# Side-chain preferences of a nanobody against tubulin-specific chaperone A

The target is tubulin-specific chaperone A from Eurotiomycetidae, modelled with this sequence: MAPRSQLEIATSAVQRLVKEEASYRREAEQQKERIKKLEAQDASTDENRDYMLKQERLALEETERIFPSLKQKIEESIAKLNGLLVEEGKKGAESNVEHINAAKEAIANARVAEREIA

The starting binder is a nanobody (VHH) with this sequence: EVQVVESGGGLVQPGGSLRLSCAASGFTFEFVRVTIGWYRQAPGNQHERVAIIDFRDETEYPDSVKGRFTISRDNAKNTGYLQMNSLKSEDTAVYYCATGRYVFGRGFVTYWGQGTQVTVSS

Structure prediction before any mutation:
Amino acid sequence: MAPRSQLEIATSAVQRLVKEEASYRREAEQQKERIKKLEAQDASTDENRDYMLKQERLALEETERIFPSLKQKIEESIAKLNGLLVEEGKKGAESNVEHINAAKEAIANARVAEREIA
Amino acid sequence: EVQVVESGGGLVQPGGSLRLSCAASGFTFEFVRVTIGWYRQAPGNQHERVAIIDFRDETEYPDSVKGRFTISRDNAKNTGYLQMNSLKSEDTAVYYCATGRYVFGRGFVTYWGQGTQVTVSS
Repeated sequence: MAPRSQLEIATSAVQRLVKEEASYRREAEQQKERIKKLEAQDASTDENRDYMLKQERLALEETERIFPSLKQKIEESIAKLNGLLVEEGKKGAESNVEHINAAKEAIANARVAEREIA
Repeated sequence: EVQVVESGGGLVQPGGSLRLSCAASGFTFEFVRVTIGWYRQAPGNQHERVAIIDFRDETEYPDSVKGRFTISRDNAKNTGYLQMNSLKSEDTAVYYCATGRYVFGRGFVTYWGQGTQVTVSS
């Protein structure tokens, strides 16, 4: 079995960033939902509620600060993968079609993830 | 299993000092976002929050204890502290520690201790 190519390694790197973006997006959505539930509670019935609301809002702020750097990492990973895809295409009949197709799919998914950040 | 245990309460004269401890087990403070709060309840009264230290180490106190009480923590020991100085008879209460642990997907989950009695009298 041949060692993993640079094309495969870069494809995997893009895929990991997409999964990371999806995970942070889900957490931000869940944070917003928890904040709404806390805001709806009667503060007089839970003396810890105001404090917890403050803490959840700070945690959401931290999650949201991640997205600009994550978007940049995704853009850079797409650019690297595109370059490696061009080099693989130059091999003609020696190119690996399955690796090319995986790379193209990873790029498509990464562009969706990049758009979700905006 | 997460557990929170307060200690350090007791009888003290007015003007005296006590240091309360809040020991947590079942997770490690160093690797999670943790908030710690101290609350008290005297007979016939509602619960009162007397100190908070958030996961960024920012502290808050109500006017009734500001300047006299100091919250701190030692993450290596999984322990929070409440230093109570210049104690007054109105500080007499059961003191409870609440720790909040951030859990990805669930937010801050709060664990309460059983309380420790502080009595300030001559």

The site is a helical surface on which target residues Y51, M52, L58 and A59 offer nonpolar contact around Q55, with acidic groups at E27, E56, E61 and E62. All three complementarity-determining regions (CDRs) of the binder reach it. Residues are numbered sequentially along each chain, not by an antibody scheme.

All structures and outcomes here come from computational prediction, and none reflects a measured affinity. Each mutant is built on and compared with the reference, the best design up to that point.

## 1. F55M+R56Y

In the binder's CDR2, F55 rests against target L58 and E62, and R56 against L58. Judged against the reference, F55M+R56Y confers greatly diminished predicted binding. The mutant cannot be placed reliably on the target, and the loss cannot be assigned to either substitution alone. The starting design remains the reference.

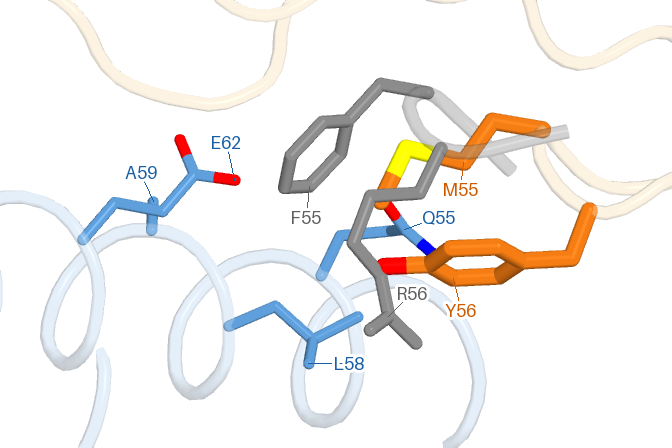
F55M+R56Y beside target Q55, L58, A59 and E62, with old side chains gray, new ones orange and target residues blue. Throughout, dashed lines are the polar contacts of just the one model drawn; the text counts only contacts that most of the models share.

## 2. D54N

Binder D54, also in CDR2, only grazes target Y51, Q55 and L58. D54N is expected to leave the stability of the complex essentially unchanged, and it is not adopted. The asparagine stays in marginal contact with target Q55 and L58, suggesting that the negative charge contributes little here.

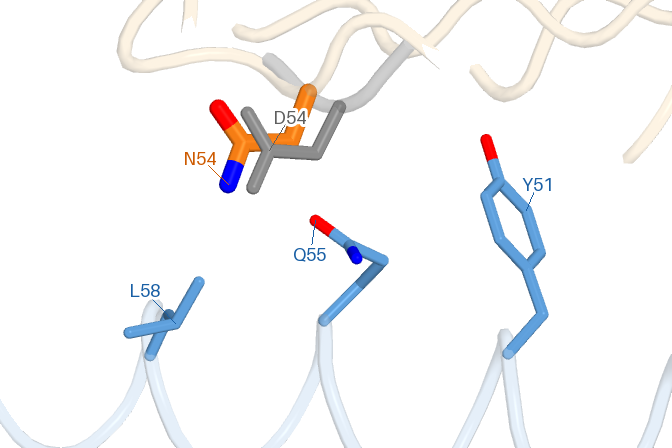
D54N with target Y51, Q55 and L58.

## 3. R33L

R33 of the binder's CDR1 forms a salt bridge with target E62. The predicted effect of R33L on affinity is beneficial, and this mutant becomes the reference.

Leucine hardly reaches E62, but binder R56 now forms salt bridges with target E61 and E62, and binder D54 gains a hydrogen bond to target Q55. The backbone of binder F108 loses its hydrogen bond to target E56. Removing one arginine may let another engage the acidic patch, seating CDR2 more favorably.

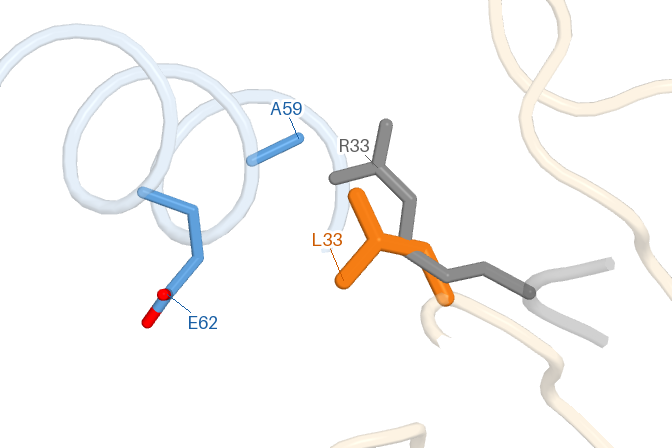
R33L with target A59 and E62.

## 4. T35I

Binder T35, in CDR1, lies against target Q55. Introduced into this binder, T35I is a predicted improvement for binding and joins R33L in the reference. Isoleucine keeps the Q55 contact and adds target Y51. It is branched like threonine but larger and nonpolar, which probably suits the neighboring aromatic ring.

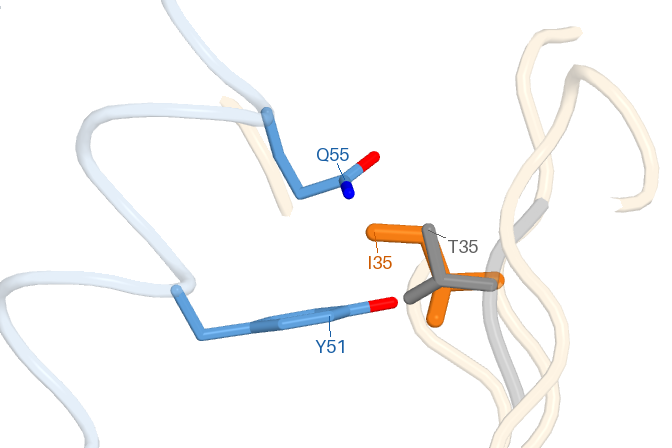
T35I with target Y51 and Q55.

## 5. G107D

G107 in the binder's CDR3 makes only glancing contact with target R34 and E56. With G107D, modelled affinity for the target worsens sharply, so glycine stays. No dependable bound structure emerges to explain this. An aspartate might crowd the interface, repel target E56 or disfavor a loop shape that glycine permits.

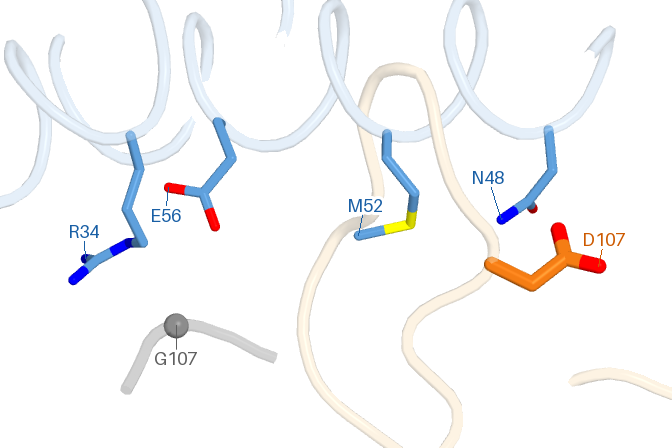
G107D laid onto the reference pose, with target R34, N48, M52 and E56.

## 6. R56S

Binder R56 now lies along target L58 and pairs with E61 and E62, although the target's similarly charged R65 is close. Relative to the reference, R56S confers much weaker predicted binding and is set aside. The mutant's position on the target is uncertain, but serine is presumably too short to cover L58 or reach the glutamates.

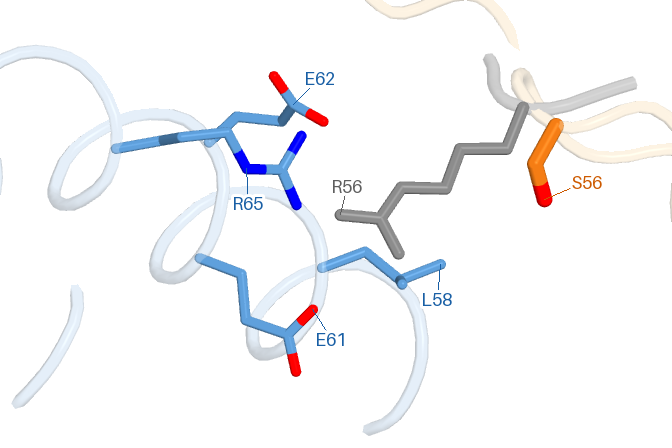
R56S with target L58, E61, E62 and R65.

## 7. Y102R

Y102 in the binder's CDR3 hydrogen-bonds to target E27, Q31 and R34, and sits against E27, Q31 and A59. Y102R is expected to weaken the complex, so tyrosine is kept. Arginine makes a salt bridge with target E27 and a hydrogen bond to T63. These apparently do not compensate for the ring's packing and its wider polar network.

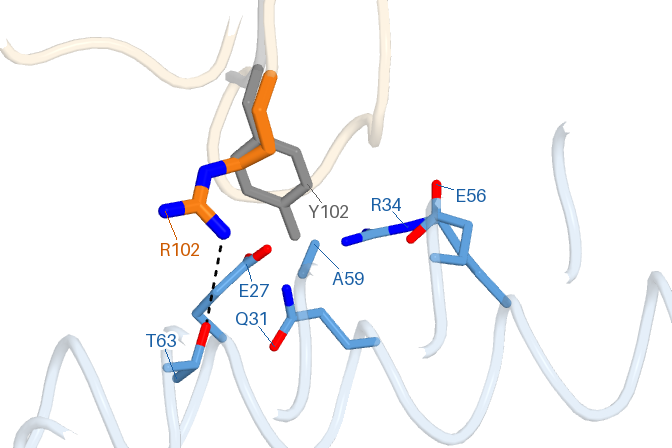
Y102R with target E27, Q31, R34, A59 and T63.

## 8. D54Y

In the current reference, binder D54 rests on target Q55 and hydrogen-bonds to it. The computed effect of D54Y on affinity is strongly detrimental, and the reference stands.

Tyrosine touches target K54, Q55 and L58 but lacks that hydrogen bond. Binder I35 and E60 also lose their packing with target Y51, and binder G105 its backbone hydrogen bond to target R34. The large ring probably gains its contacts by displacing other parts of the binder.

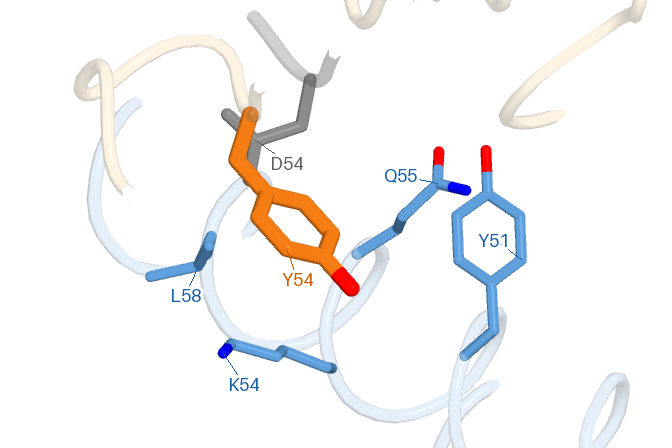
D54Y with target Y51, K54, Q55 and L58.

## 9. F108N

Binder F108, in CDR3, covers target M52, Q55 and A59. In this binder, F108N is a major setback for predicted binding and is not retained. No credible binding arrangement is obtained. A small polar amide is plausibly a poor replacement for a ring on this largely nonpolar patch.

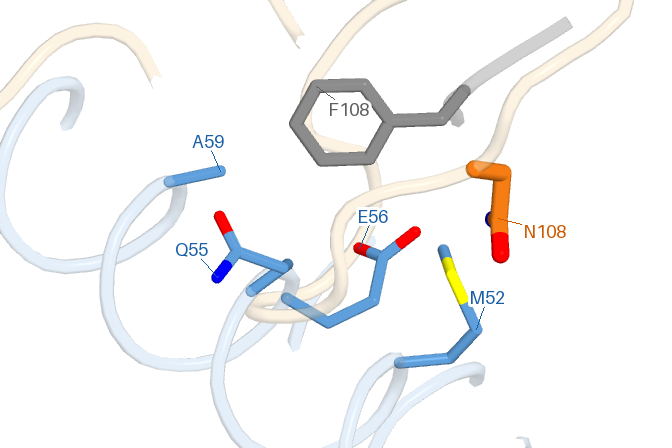
F108N laid onto the reference pose, with target M52, Q55, E56 and A59.

## 10. D54N+G100L

Binder D54 hydrogen-bonds to target Q55, whereas G100 in CDR3 has no consistent partner on the target. With D54N+G100L, predicted affinity improves, and both substitutions enter the reference.

Binder N54 preserves the hydrogen bond, and L100 meets target M52. Binder F55 and F108 add contacts with target A59 and E56, respectively, while binder G105 loses its backbone hydrogen bond to target R34. The earlier neutrality of D54N suggests that the leucine's hydrophobic packing is responsible, but neither substitution is isolated in this background.

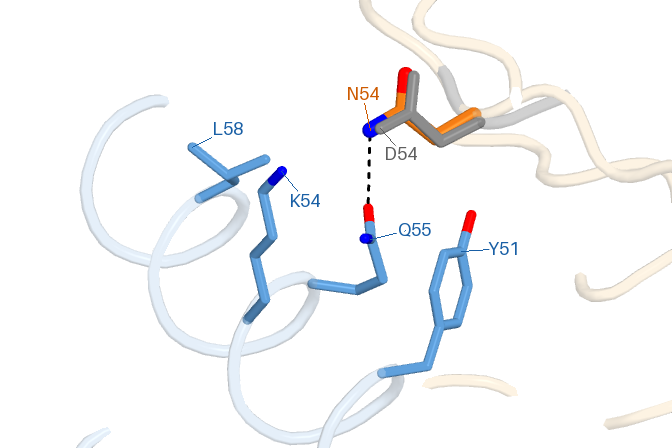
D54N with target Y51, K54, Q55 and L58.

## 11. L33H

Binder L33 now nestles against target A59 and E62. Judged against the reference, L33H confers no appreciable change in predicted binding, and leucine stays. Histidine retains only the E62 contact. Binder E58 loses a salt bridge with target K54, and binder F108 its contact with target A59. These losses seem tolerable, and position 33 apparently need not be strictly hydrophobic.

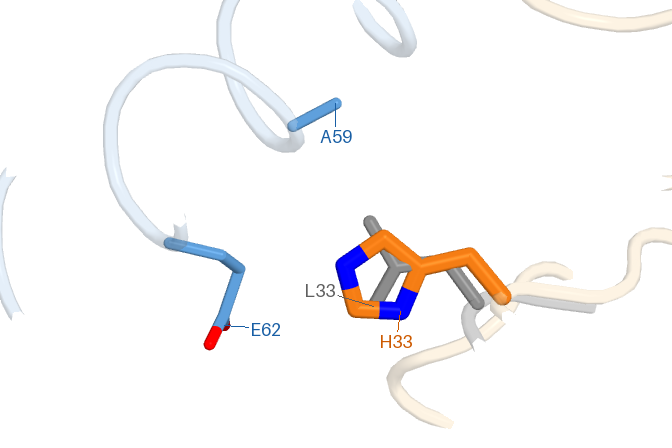
L33H with target A59 and E62.

## 12. F104N

F104 in the binder's CDR3 leans on target Y24 and E27. F104N is expected to leave the complex about as stable as before and is not carried forward. Asparagine contacts E27 alone, and binder G105 loses a backbone hydrogen bond to target Q30. The ring's contact with Y24 therefore appears dispensable, in contrast to the packing of binder F108.

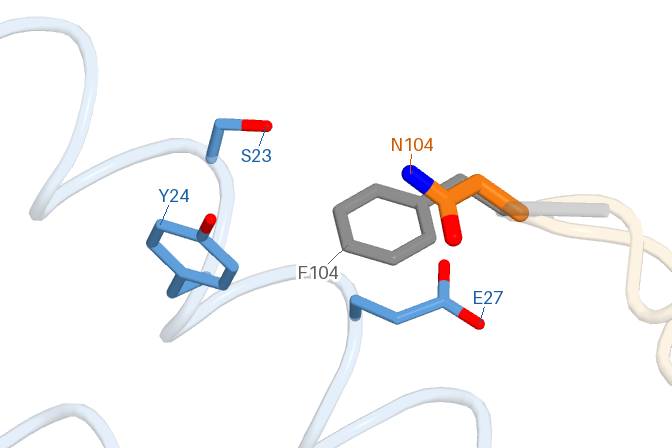
F104N with target S23, Y24 and E27.

## 13. F55V

Binder F55 spans target L58, A59 and E62. The modelled effect of F55V on affinity is detrimental, so phenylalanine remains. Valine reaches only L58, while binder I35 loses target Y51 and binder G105 loses its hydrogen bond to target Q30. Hydrophobicity alone seems insufficient, since covering adjacent helical turns probably takes the breadth of a ring.

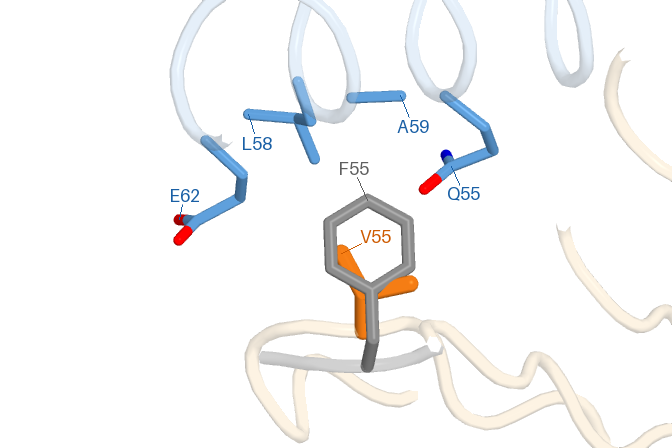
F55V with target Q55, L58, A59 and E62.

## 14. F108L

Binder F108 now contacts target M52, Q55, E56 and A59. Introduced into the reference, F108L is a predicted setback for binding and is dropped.

Leucine holds only M52 and Q55. Binder F31 gains contacts with target Y24 and T63, but binder G105 loses its hydrogen bond to target Q30. Taken with F108N, this suggests that nonpolar character preserves part of the interaction and that the full ring supplies the rest.

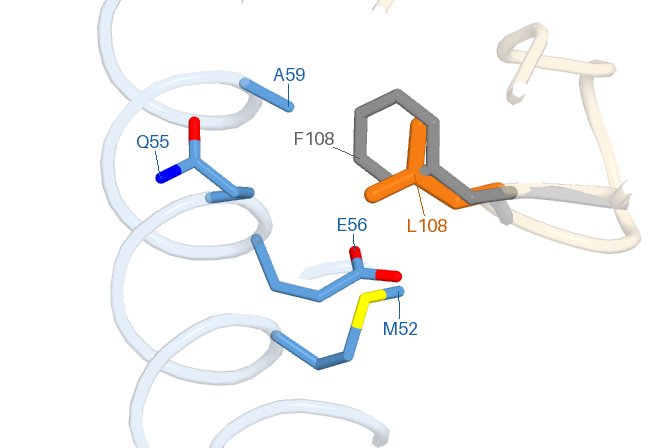
F108L with target M52, Q55, E56 and A59.

## 15. R56Y

Binder R56 still touches target L58 and forms salt bridges with E61 and E62, close to R65. With R56Y, predicted affinity is maintained, and the reference keeps arginine.

Tyrosine lies against target L58 and E62 and hydrogen-bonds to E62, while binder F55 loses target A59. The new interactions, perhaps with relief from repulsion by target R65, may offset the lost salt bridges. This casts suspicion on F55M in mutant 1, although the backgrounds differ.

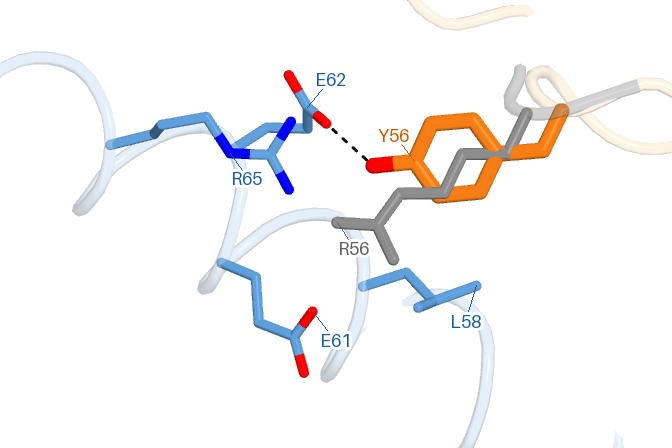
R56Y with target L58, E61, E62 and R65.

## 16. R106E

R106 in the binder's CDR3 merely brushes target R34. Compared with the reference, R106E confers essentially no change in predicted binding and is not adopted. Glutamate likewise makes little contact with R34. The position is probably too loosely engaged for a complementary charge to matter.

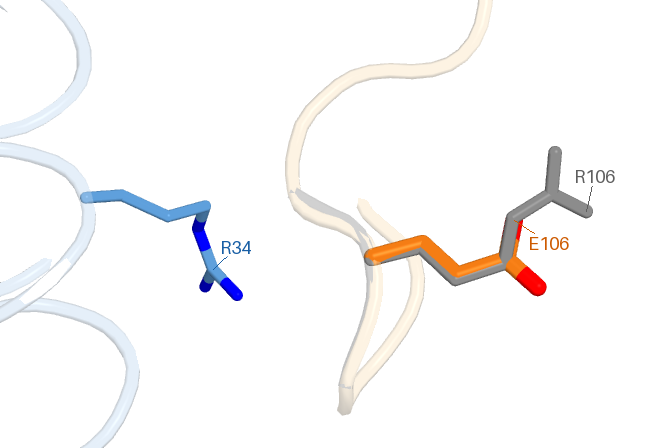
R106E with target R34.

## 17. R56F

Binder R56 combines packing against target L58 with charge pairing to E61 and E62. R56F is expected to weaken the complex severely, and arginine stays. The mutant has no reliable placement from which to read contacts. Because phenylalanine differs from the tolerated tyrosine only in lacking a hydroxyl, a hydrogen-bond donor that reaches target E62 is likely to matter.

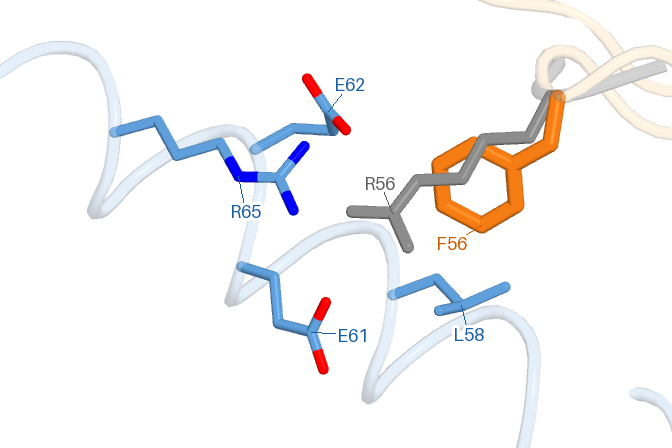
R56F laid onto the reference pose, with target L58, E61, E62 and R65.

## 18. N54L

Binder N54 sits against target Q55 and shares a hydrogen bond with it. The predicted effect of N54L on affinity is highly detrimental, so asparagine is retained.

Leucine contacts target Y51, K54 and Q55 but cannot make that bond. Binder E60 gains a salt bridge with target K54, yet binder I35 and G105 lose their links to target Y51 and Q30, respectively. As with D54Y, the likely fault is extra bulk where a compact polar group fits.

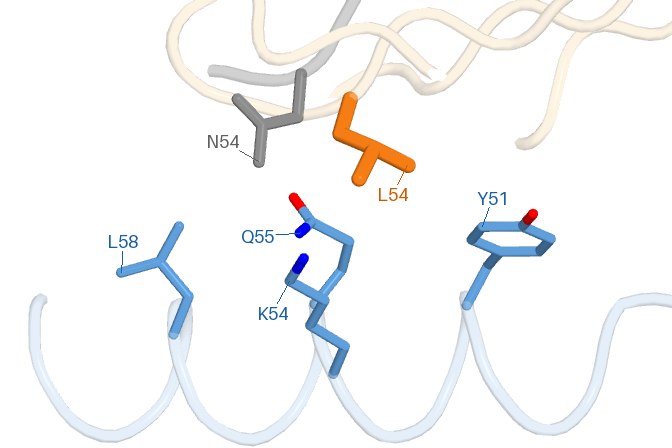
N54L with target Y51, K54, Q55 and L58.

## The final design and the preferences of the site

The best design is mutant 10, which carries R33L+T35I+D54N+G100L: EVQVVESGGGLVQPGGSLRLSCAASGFTFEFVLVIIGWYRQAPGNQHERVAIINFRDETEYPDSVKGRFTISRDNAKNTGYLQMNSLKSEDTAVYYCATLRYVFGRGFVTYWGQGTQVTVSS

It is predicted to bind far better than the starting nanobody, although confidence in its modelled interface is moderate.

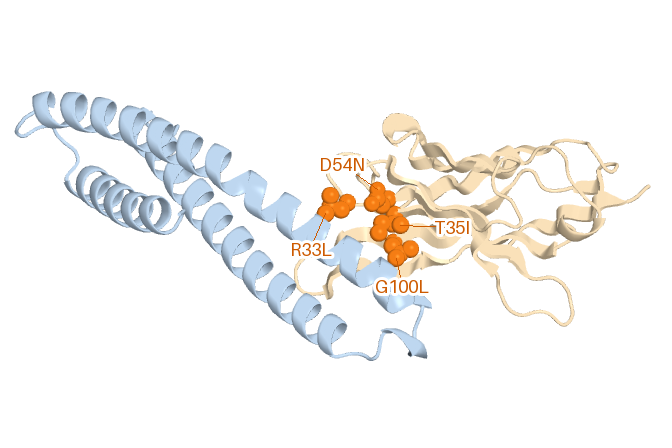
The whole final complex, with the target pale blue, the binder pale orange and side chains that differ from the start as orange spheres.

The predictions favor a binder that surrounds target Q55 with nonpolar side chains while offering it a compact polar partner, asparagine or aspartate, at position 54. Binder I35 covers target Y51, and binder L100, tested only alongside D54N, covers target M52. Phenylalanine is preferred at binder positions 55 and 108, and tyrosine at 102, where it links target E27, Q31 and R34. Binder position 56 favors a long hydrogen-bond donor, arginine or tyrosine, facing target E62.

Elsewhere in the binder there is more latitude: position 33 accepts leucine or histidine, 104 accepts asparagine and 106 tolerates charge reversal. The predictions disfavor arginine at 33 or 102, leucine or tyrosine at 54, smaller side chains at 55 or 108, serine or phenylalanine at 56, and aspartate in place of G107.